Designing a minibinder against a YqcC-like domain-containing protein

We begin with a helical minibinder of 64 residues, modelled with its second and third helices lying against a YqcC-like domain-containing protein from Psychromonas.

Here is the target: MLKIESELKKRRLILPLLTALEDELRNKGLWQEIKPDQQALDSREPFAIDSLSFVQWLQFIFLDKMAKLVRLPQPLPSGMQVLPMAQEYFKSLPVNSAEITDIIGRIDLLFSE

And here is the starting binder: SNAERLLAFMRRHPDRYAPEAERYVRGYASFTLEDEPDPSEERLEEIADGLERVRRIYERLARR

Modelled complex:
């Protein structure tokens, strides 16, 4: 796939997927209304593992950054894979995560190029 | 890419980084490392150590 075509596909399809991810996080009671402290959001650790749960990272780092990047002319990420982290996180929880991990998998596939 | 550089660094140090930590590289690198031109070995080590911590934390949680 040409880079221009891949970029256009990402821009066309990403916003519906981000919206669907937010909706499922809300439906499962995983959406947090109160923003974490700025110090937590400024973590230098991967996935903010020292200060945020994975779902807080999705909401306040991943979704926020993706929505901002889509509005900029710079190329969107390539070779992105968030699904492995999601799969490991949800193994430890009594939450039915199938819809959430399906959406994350669709995002990963879209951004595989 | 910087994700590939991080993977190569981790693979050069197999006594420090479990292969299972590599699964988290591309979820992290897309937002932090690709914006950083030519990361130093010290920076790669800092990130790799962090990903190993992520692996250990989630393996511990999965056993509950």
């Amino acid at each position: 796939m040409l880079k221009i075509e891949s970029e256009l596909k990402k821009r066309r399809l990403i916003l519906p997927l981000l919206t669907a991810l937010e909706d499922e996080l809300r439906n499962k009671g995983l959406w947090q209304e109160i923003k974490p402290d700025q110090q937590a959001l400024d973590s230098r650790e991967p996935f903010a593992i020292d200060s945020l749960s994975f779902v807080q990272w999705l909401q306040f780092i991943f979704l926020d950054k993706m929505a901002k990047l889509v509005r900029l002319p710079q190329p969107l990420p390539s070779g992105m894979q968030v699904l492995p982290m999601a799969q490991e996180y949800f193994k430890s929880l009594p939450v039915n995560s199938a819809e959430i991990t399906d959406i994350i998998g669709r995002i990963d596939l879209l951004f595989s190029e | 890419s910087n994700a590939e550089r991080l993977l190569a660094f981790m693979r050069r140090h197999p006594d420090r980084y479990a292969p299972e930590a590599e699964r988290y590289v591309r979820g992290y690198a897309s937002f932090t490392l690709e914006d950083e031109p030519d990361p130093s070995e010290e920076r790669l080590e800092e990130i790799a150590d962090g990903l190993e911590r992520v692996r250990r934390i989630y393996e511990r949680l999965a056993r509950r």

Every structure and binding outcome here comes from computation, not experiment.

The binder's second helix runs along target loop residues Gly79 to Gln81, where binder Gly27 makes a backbone hydrogen bond with Gln81. Binder Phe31 rests among target Trp57, Phe62, Lys65 and Met66, while binder Arg23 forms a salt bridge with target Glu88. The third helix covers target Pro46, Ile49, Met85 and Tyr89. Each round alters the best binder so far, which we call the incumbent.

Round one changes glycine 27 to tryptophan. In terms of predicted binding, this is a step backward. Glycine sits right against the target's backbone, and with tryptophan the model finds no convincing placement for the binder. Presumably the large ring cannot fit.

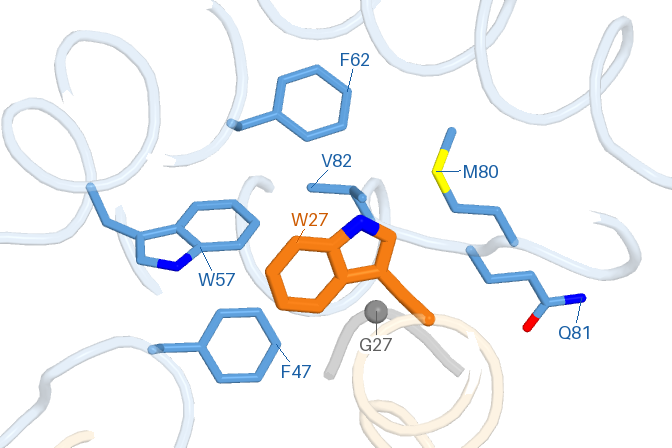
Glycine 27 to tryptophan, laid onto the earlier pose near target Phe47, Trp57 and Gln81, with the old side chain gray, the new orange and the target blue. Here and below, any dashes link polar atoms that lie close in one sampled model; some don't hold up in repeat predictions, and the text doesn't count them.

Round two changes tyrosine 28 to tryptophan, and the variant is expected to associate about as readily as the incumbent. Tyrosine lies against target Pro46 and Phe47, whereas tryptophan keeps only Pro46. Contacts elsewhere shift both ways, and we keep the tyrosine.

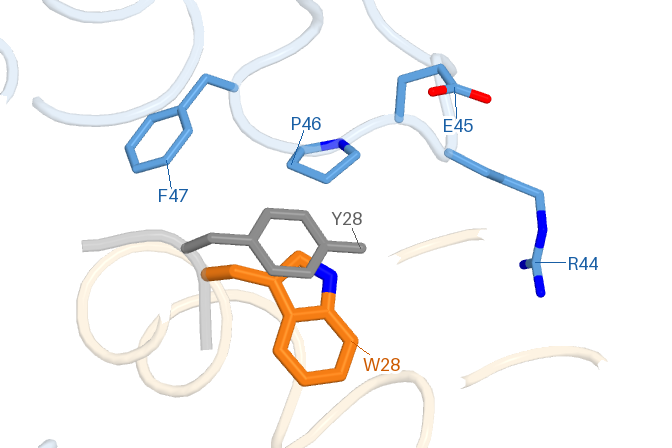
Tyrosine 28 to tryptophan, beside target Pro46 and Phe47.

Round three changes glycine 27 to alanine, and predicted binding improves greatly. The hydrogen bond with target Gln81 survives, and the new methyl group touches target Phe47 and Val82. It probably fills a small hydrophobic hollow, and alanine also favors a helix more than glycine does. This becomes the incumbent.

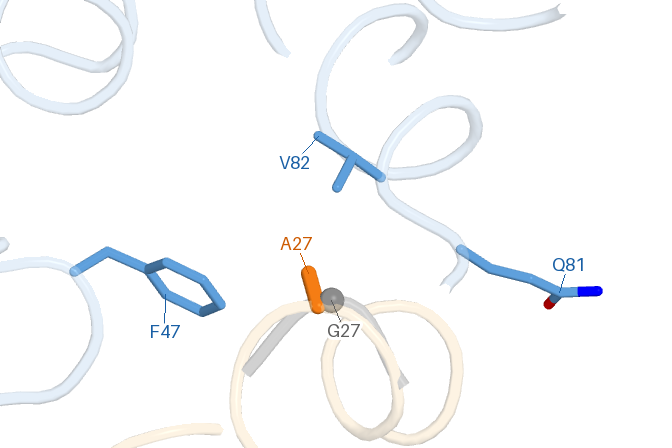
Glycine 27 to alanine, with target Phe47, Gln81 and Val82.

In round four we change arginine 23 to lysine. Against the target, this variant is predicted to perform worse. The shorter lysine keeps the salt bridge with target Glu88 and the contact with Pro84, but no longer nestles against Glu88. That small difference hardly explains the result. Arginine stays.

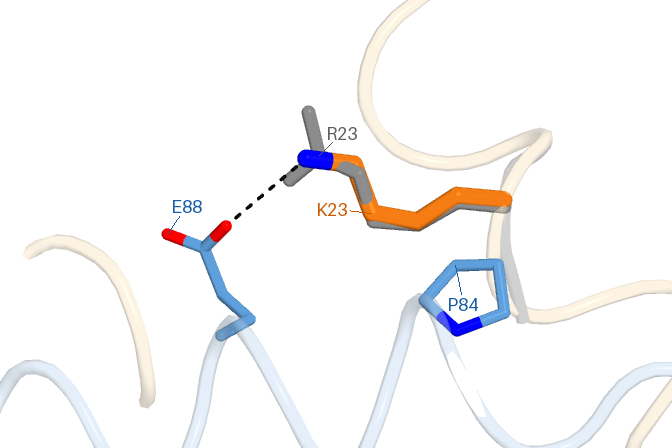
Arginine 23 to lysine, with target Pro84 and Glu88.

Round five combines phenylalanine 9 to leucine, alanine 27 to glycine and leucine 51 to methionine. For computed binding, this is a long step backward. Position 9 has no lasting contact with the target either way, and methionine meets target Pro46 as leucine does. Glycine gives up target Phe47 and Val82, making it the likeliest cause, though the others may contribute.

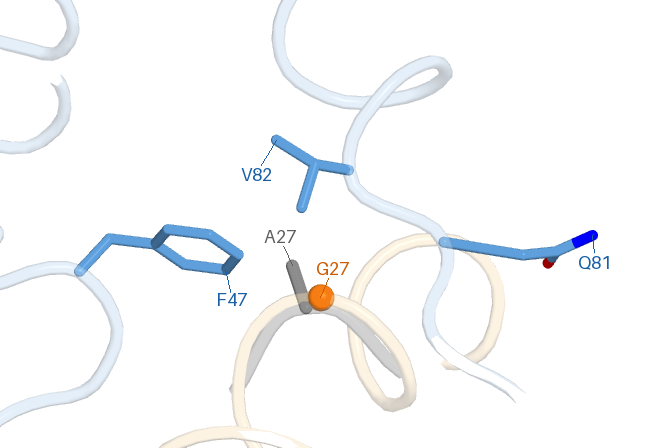
Alanine 27 to glycine, with target Phe47, Gln81 and Val82.

Round six brings arginine 23 to lysine, alanine 27 to phenylalanine and serine 30 to histidine. The variant is expected to associate far less readily than the incumbent. No reliable arrangement emerges, so we have no new contacts to read. Recalling the tryptophan, we can suspect crowding at 27, although histidine also adds bulk where serine meets target Met80.

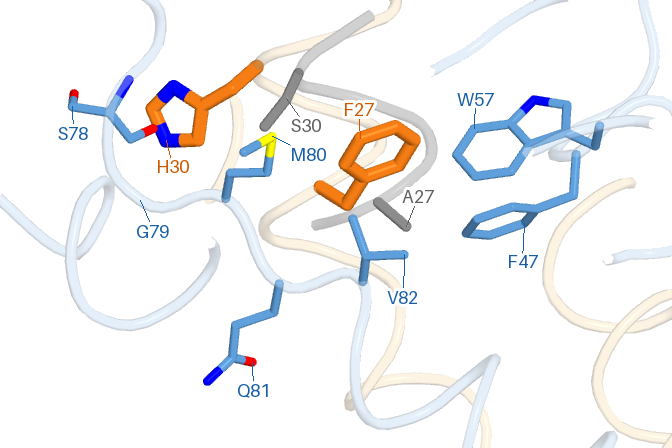
Alanine 27 to phenylalanine and serine 30 to histidine, near target Phe47 and the loop from Ser78 to Gln81.

Round seven changes phenylalanine 31 to glutamate, and modelled binding deteriorates sharply. The ring's contacts with target Phe62, Met66 and Met80 disappear. Glutamate finds hydrogen bonds with target Trp57 and the backbone of Phe47, but these probably cannot repay the cost of burying a charge in a greasy pocket.

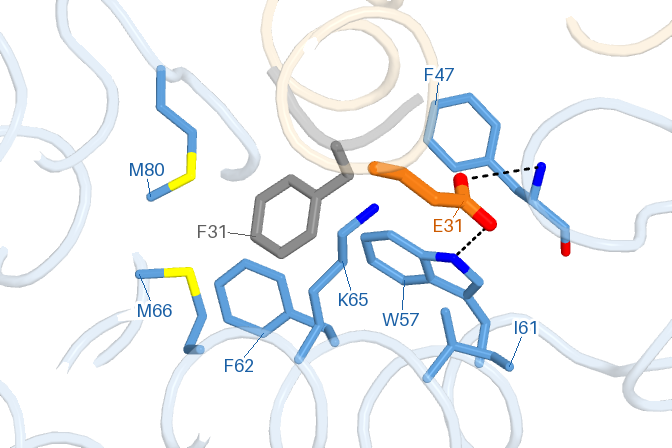
Phenylalanine 31 to glutamate, among target Phe47, Trp57, Phe62, Met66 and Met80.

Round eight combines arginine 23 to leucine, tyrosine 28 to phenylalanine and aspartate 35 to glutamate. The variant is predicted to perform far worse against the target. Phenylalanine keeps the tyrosine's contacts, and glutamate, in the binder's loop, gains a salt bridge with target Lys65. Leucine still touches target Pro84 and Glu88 but has no charge to pair with Glu88. That loss is a plausible, though unisolated, explanation.

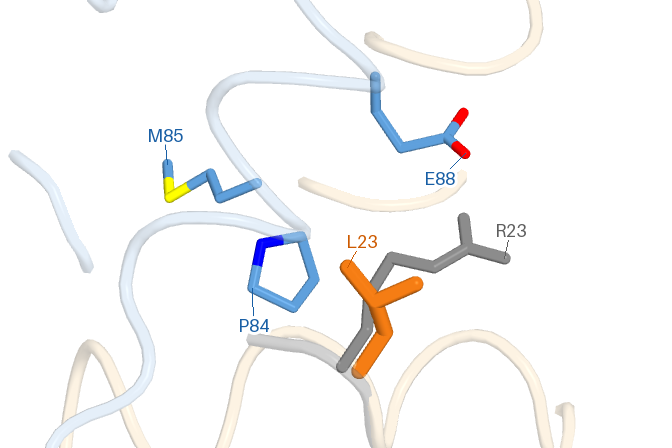
Arginine 23 to leucine, with target Pro84, Met85 and Glu88.

Round nine changes tyrosine 24 to histidine, a large setback in terms of predicted binding. Histidine retains target Phe47 and Met85 and adds Pro84, but binder Ala27 loses its hydrogen bond with target Gln81, and binder Arg26 loses touch with that residue too. The smaller, more polar ring may seat the helix less well on this hydrophobic surface.

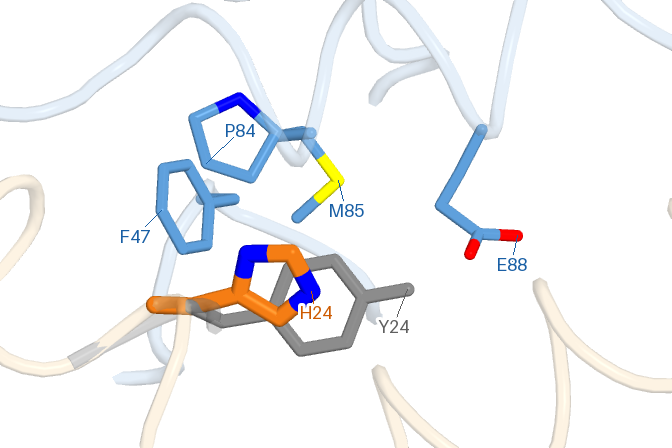
Tyrosine 24 to histidine, with target Phe47, Pro84 and Met85.

Round ten changes alanine 62 to isoleucine, and the variant is expected to associate about as readily as the incumbent. Near the end of the third helix, alanine only grazes target Ser92, while isoleucine reaches target Glu88 and Lys91. Hydrophobic bulk seems to earn little on that charged rim, so alanine stays.

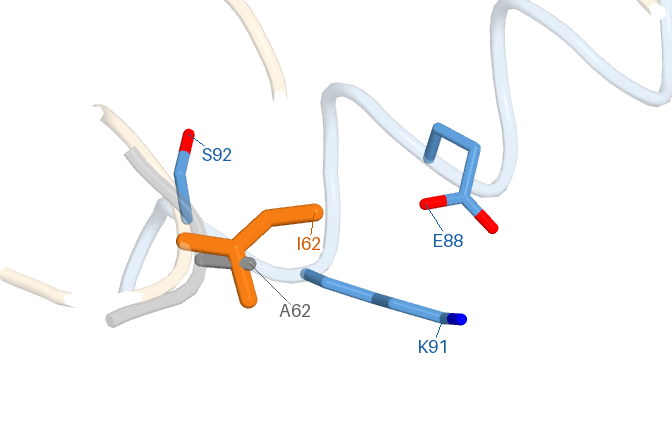
Alanine 62 to isoleucine, with target Glu88, Lys91 and Ser92.

Round eleven brings alanine 27 to glycine, aspartate 35 to glycine and isoleucine 57 to tyrosine. Computed binding deteriorates. Position 35 loses a faint contact with target Lys65, and tyrosine meets target Ile49 as isoleucine does. Once again glycine 27 lets go of target Phe47 and Val82, which is our leading suspect.

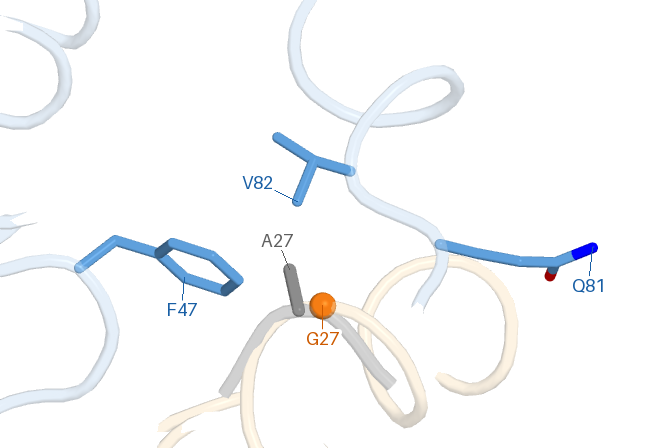
Alanine 27 to glycine, beside target Phe47, Gln81 and Val82.

Round twelve combines tyrosine 28 to valine, phenylalanine 31 to isoleucine and isoleucine 57 to arginine. This variant is predicted to perform better than the incumbent. Valine covers target Pro46 and Phe47 with a much smaller side chain. Isoleucine 31 keeps target Phe62 and Met80, trades Met66 for Trp57, and hydrogen bonds through its backbone to Lys65. Arginine still leans on target Ile49 and adds a hydrogen bond to its backbone. This round cannot divide the credit, and all three changes enter the new incumbent.

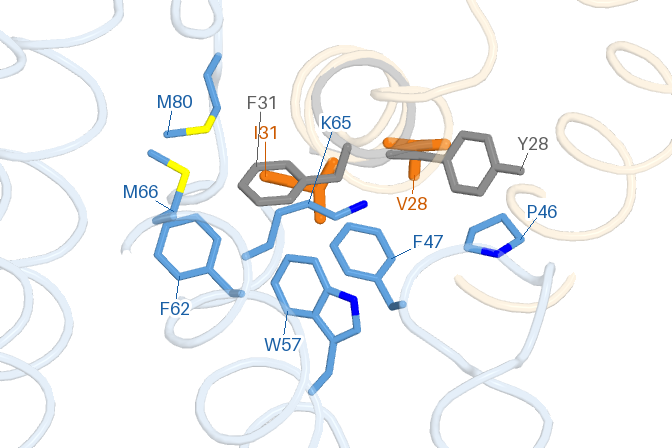
Phenylalanine 31 to isoleucine and tyrosine 28 to valine, with target Pro46, Phe47, Trp57, Phe62 and Met80.

Round thirteen changes glutamate 36 to glutamine. In terms of modelled binding, we step backward. This loop glutamate forms a salt bridge with target Arg44, while glutamine, similar in size but neutral, makes no lasting contact. The charge appears to be what matters.

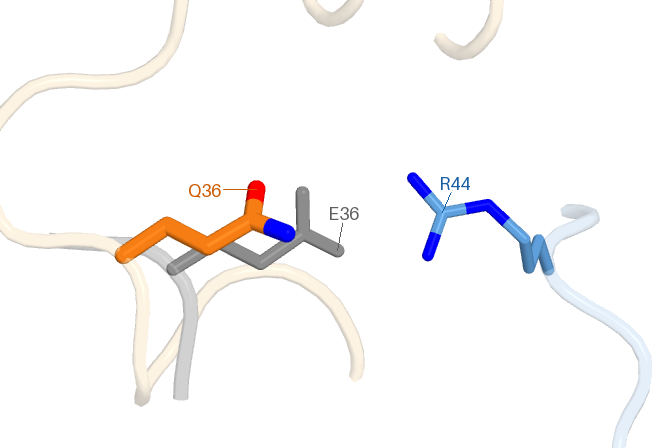
Glutamate 36 to glutamine, with target Arg44.

Round fourteen brings arginine 26 to glutamine, valine 28 to leucine and isoleucine 31 to tyrosine. The variant is expected to associate far less readily. Glutamine loses target Gly79, and leucine keeps the valine's partners. Tyrosine leaves target Phe62 and Met80 for Ile61 and Phe47, hydrogen bonding to the backbone of the latter. Binder Ala27 also loses its bond with target Gln81. The ring may be displacing the helix, but we cannot separate the changes.

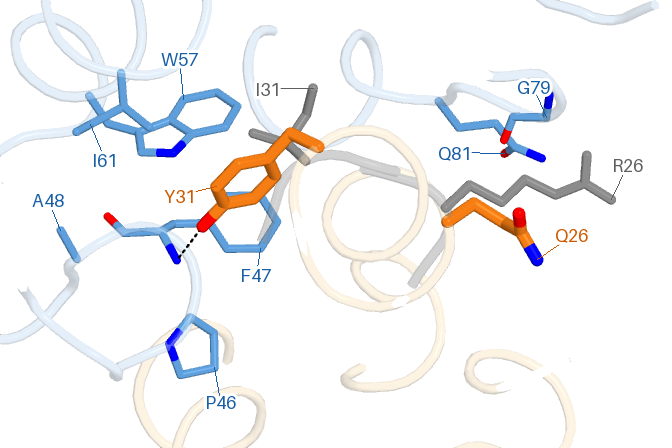
Isoleucine 31 to tyrosine and arginine 26 to glutamine, with target Phe47, Trp57, Ile61, Gly79 and Gln81.

Round fifteen changes only isoleucine 31 to phenylalanine, and predicted binding falls steeply. The ring regains target Met66, yet the backbone bonds from position 31 to target Lys65 and from binder Ala27 to target Gln81 both vanish. Phenylalanine coexists with the Gln81 bond in earlier designs, so the fit seems to depend on its neighbors. In this incumbent, isoleucine itself clearly matters, and it stays.

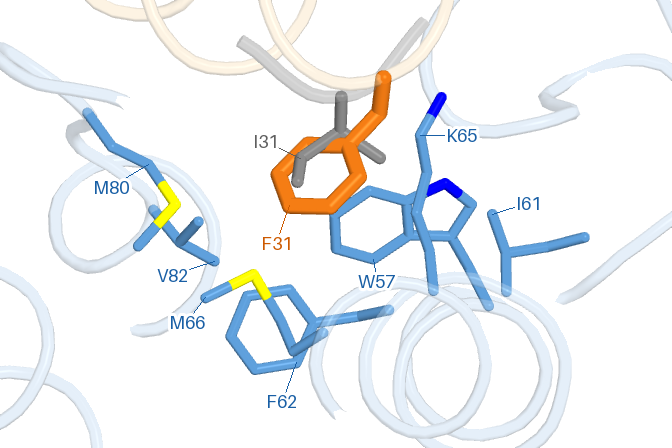
Isoleucine 31 to phenylalanine, among target Trp57, Phe62, Lys65, Met66 and Met80.

Round sixteen changes tyrosine 24 to phenylalanine, and the variant is predicted to perform on par with the incumbent. Both rings touch target Phe47, Pro84, Met85 and Glu88. Taken with the histidine result, this suggests that the hydrophobic ring does the work and the hydroxyl is dispensable. We keep the tyrosine.

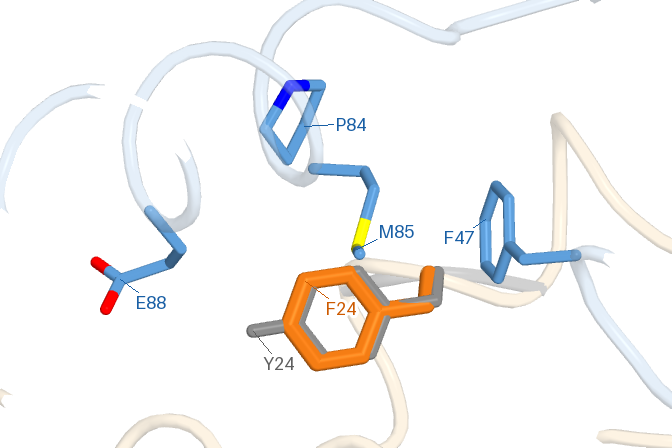
Tyrosine 24 to phenylalanine, with target Phe47, Pro84, Met85 and Glu88.

Round seventeen changes arginine 23 to lysine. In terms of computed binding, this is an improvement, and it carries forward. Both residues touch target Pro84 and form the salt bridge with Glu88, but now lysine is the one that also nestles against Glu88, the reverse of round four. Perhaps the intervening changes alter which length fits, though the contacts offer only a thin explanation.

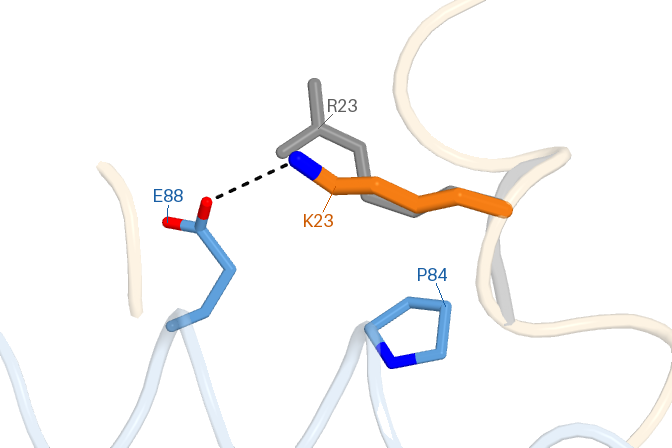
Arginine 23 to lysine, beside target Pro84 and Glu88.

That variant is our best design overall: SNAERLLAFMRRHPDRYAPEAEKYVRAVASITLEDEPDPSEERLEEIADGLERVRRRYERLARR

It differs from the start at Lys23, Ala27, Val28, Ile31 and Arg57. It is predicted to bind far better, and its interface is modelled with confidence.

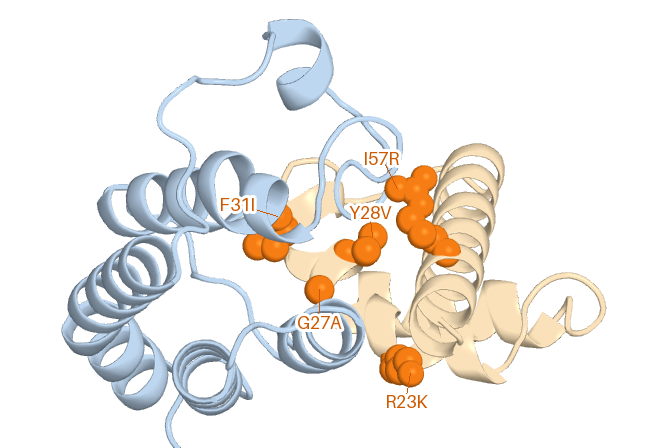
The whole final complex, with the target pale blue, the binder pale orange and the side chains that differ from the start as orange spheres.

So what does this target want? The predictions favor a second helix that sits close enough for a backbone hydrogen bond from binder position 27 to target Gln81. That position needs alanine's small methyl against target Phe47 and Val82. At binder position 31, they favor a compact hydrophobic side chain, isoleucine in this setting, among target Trp57, Phe62 and Met80. Binder position 24 takes tyrosine or phenylalanine over target Phe47 and Met85, while position 28 tolerates both large and small hydrophobic residues against target Pro46.

Around that core, the models favor a positive charge at binder position 23 for target Glu88 and a negative one at 36 for target Arg44. In the third helix, binder Val54 and Tyr58 cover target Met85, and Arg57 bonds to the backbone of target Ile49, though their separate worth is untested. The predictions argue against glycine or a large ring at binder position 27, glutamate at 31, histidine at 24, and a return to a ring at 31 once Val28 and Arg57 are in place. Above all, they favor keeping the helix closely seated over simply adding contacts.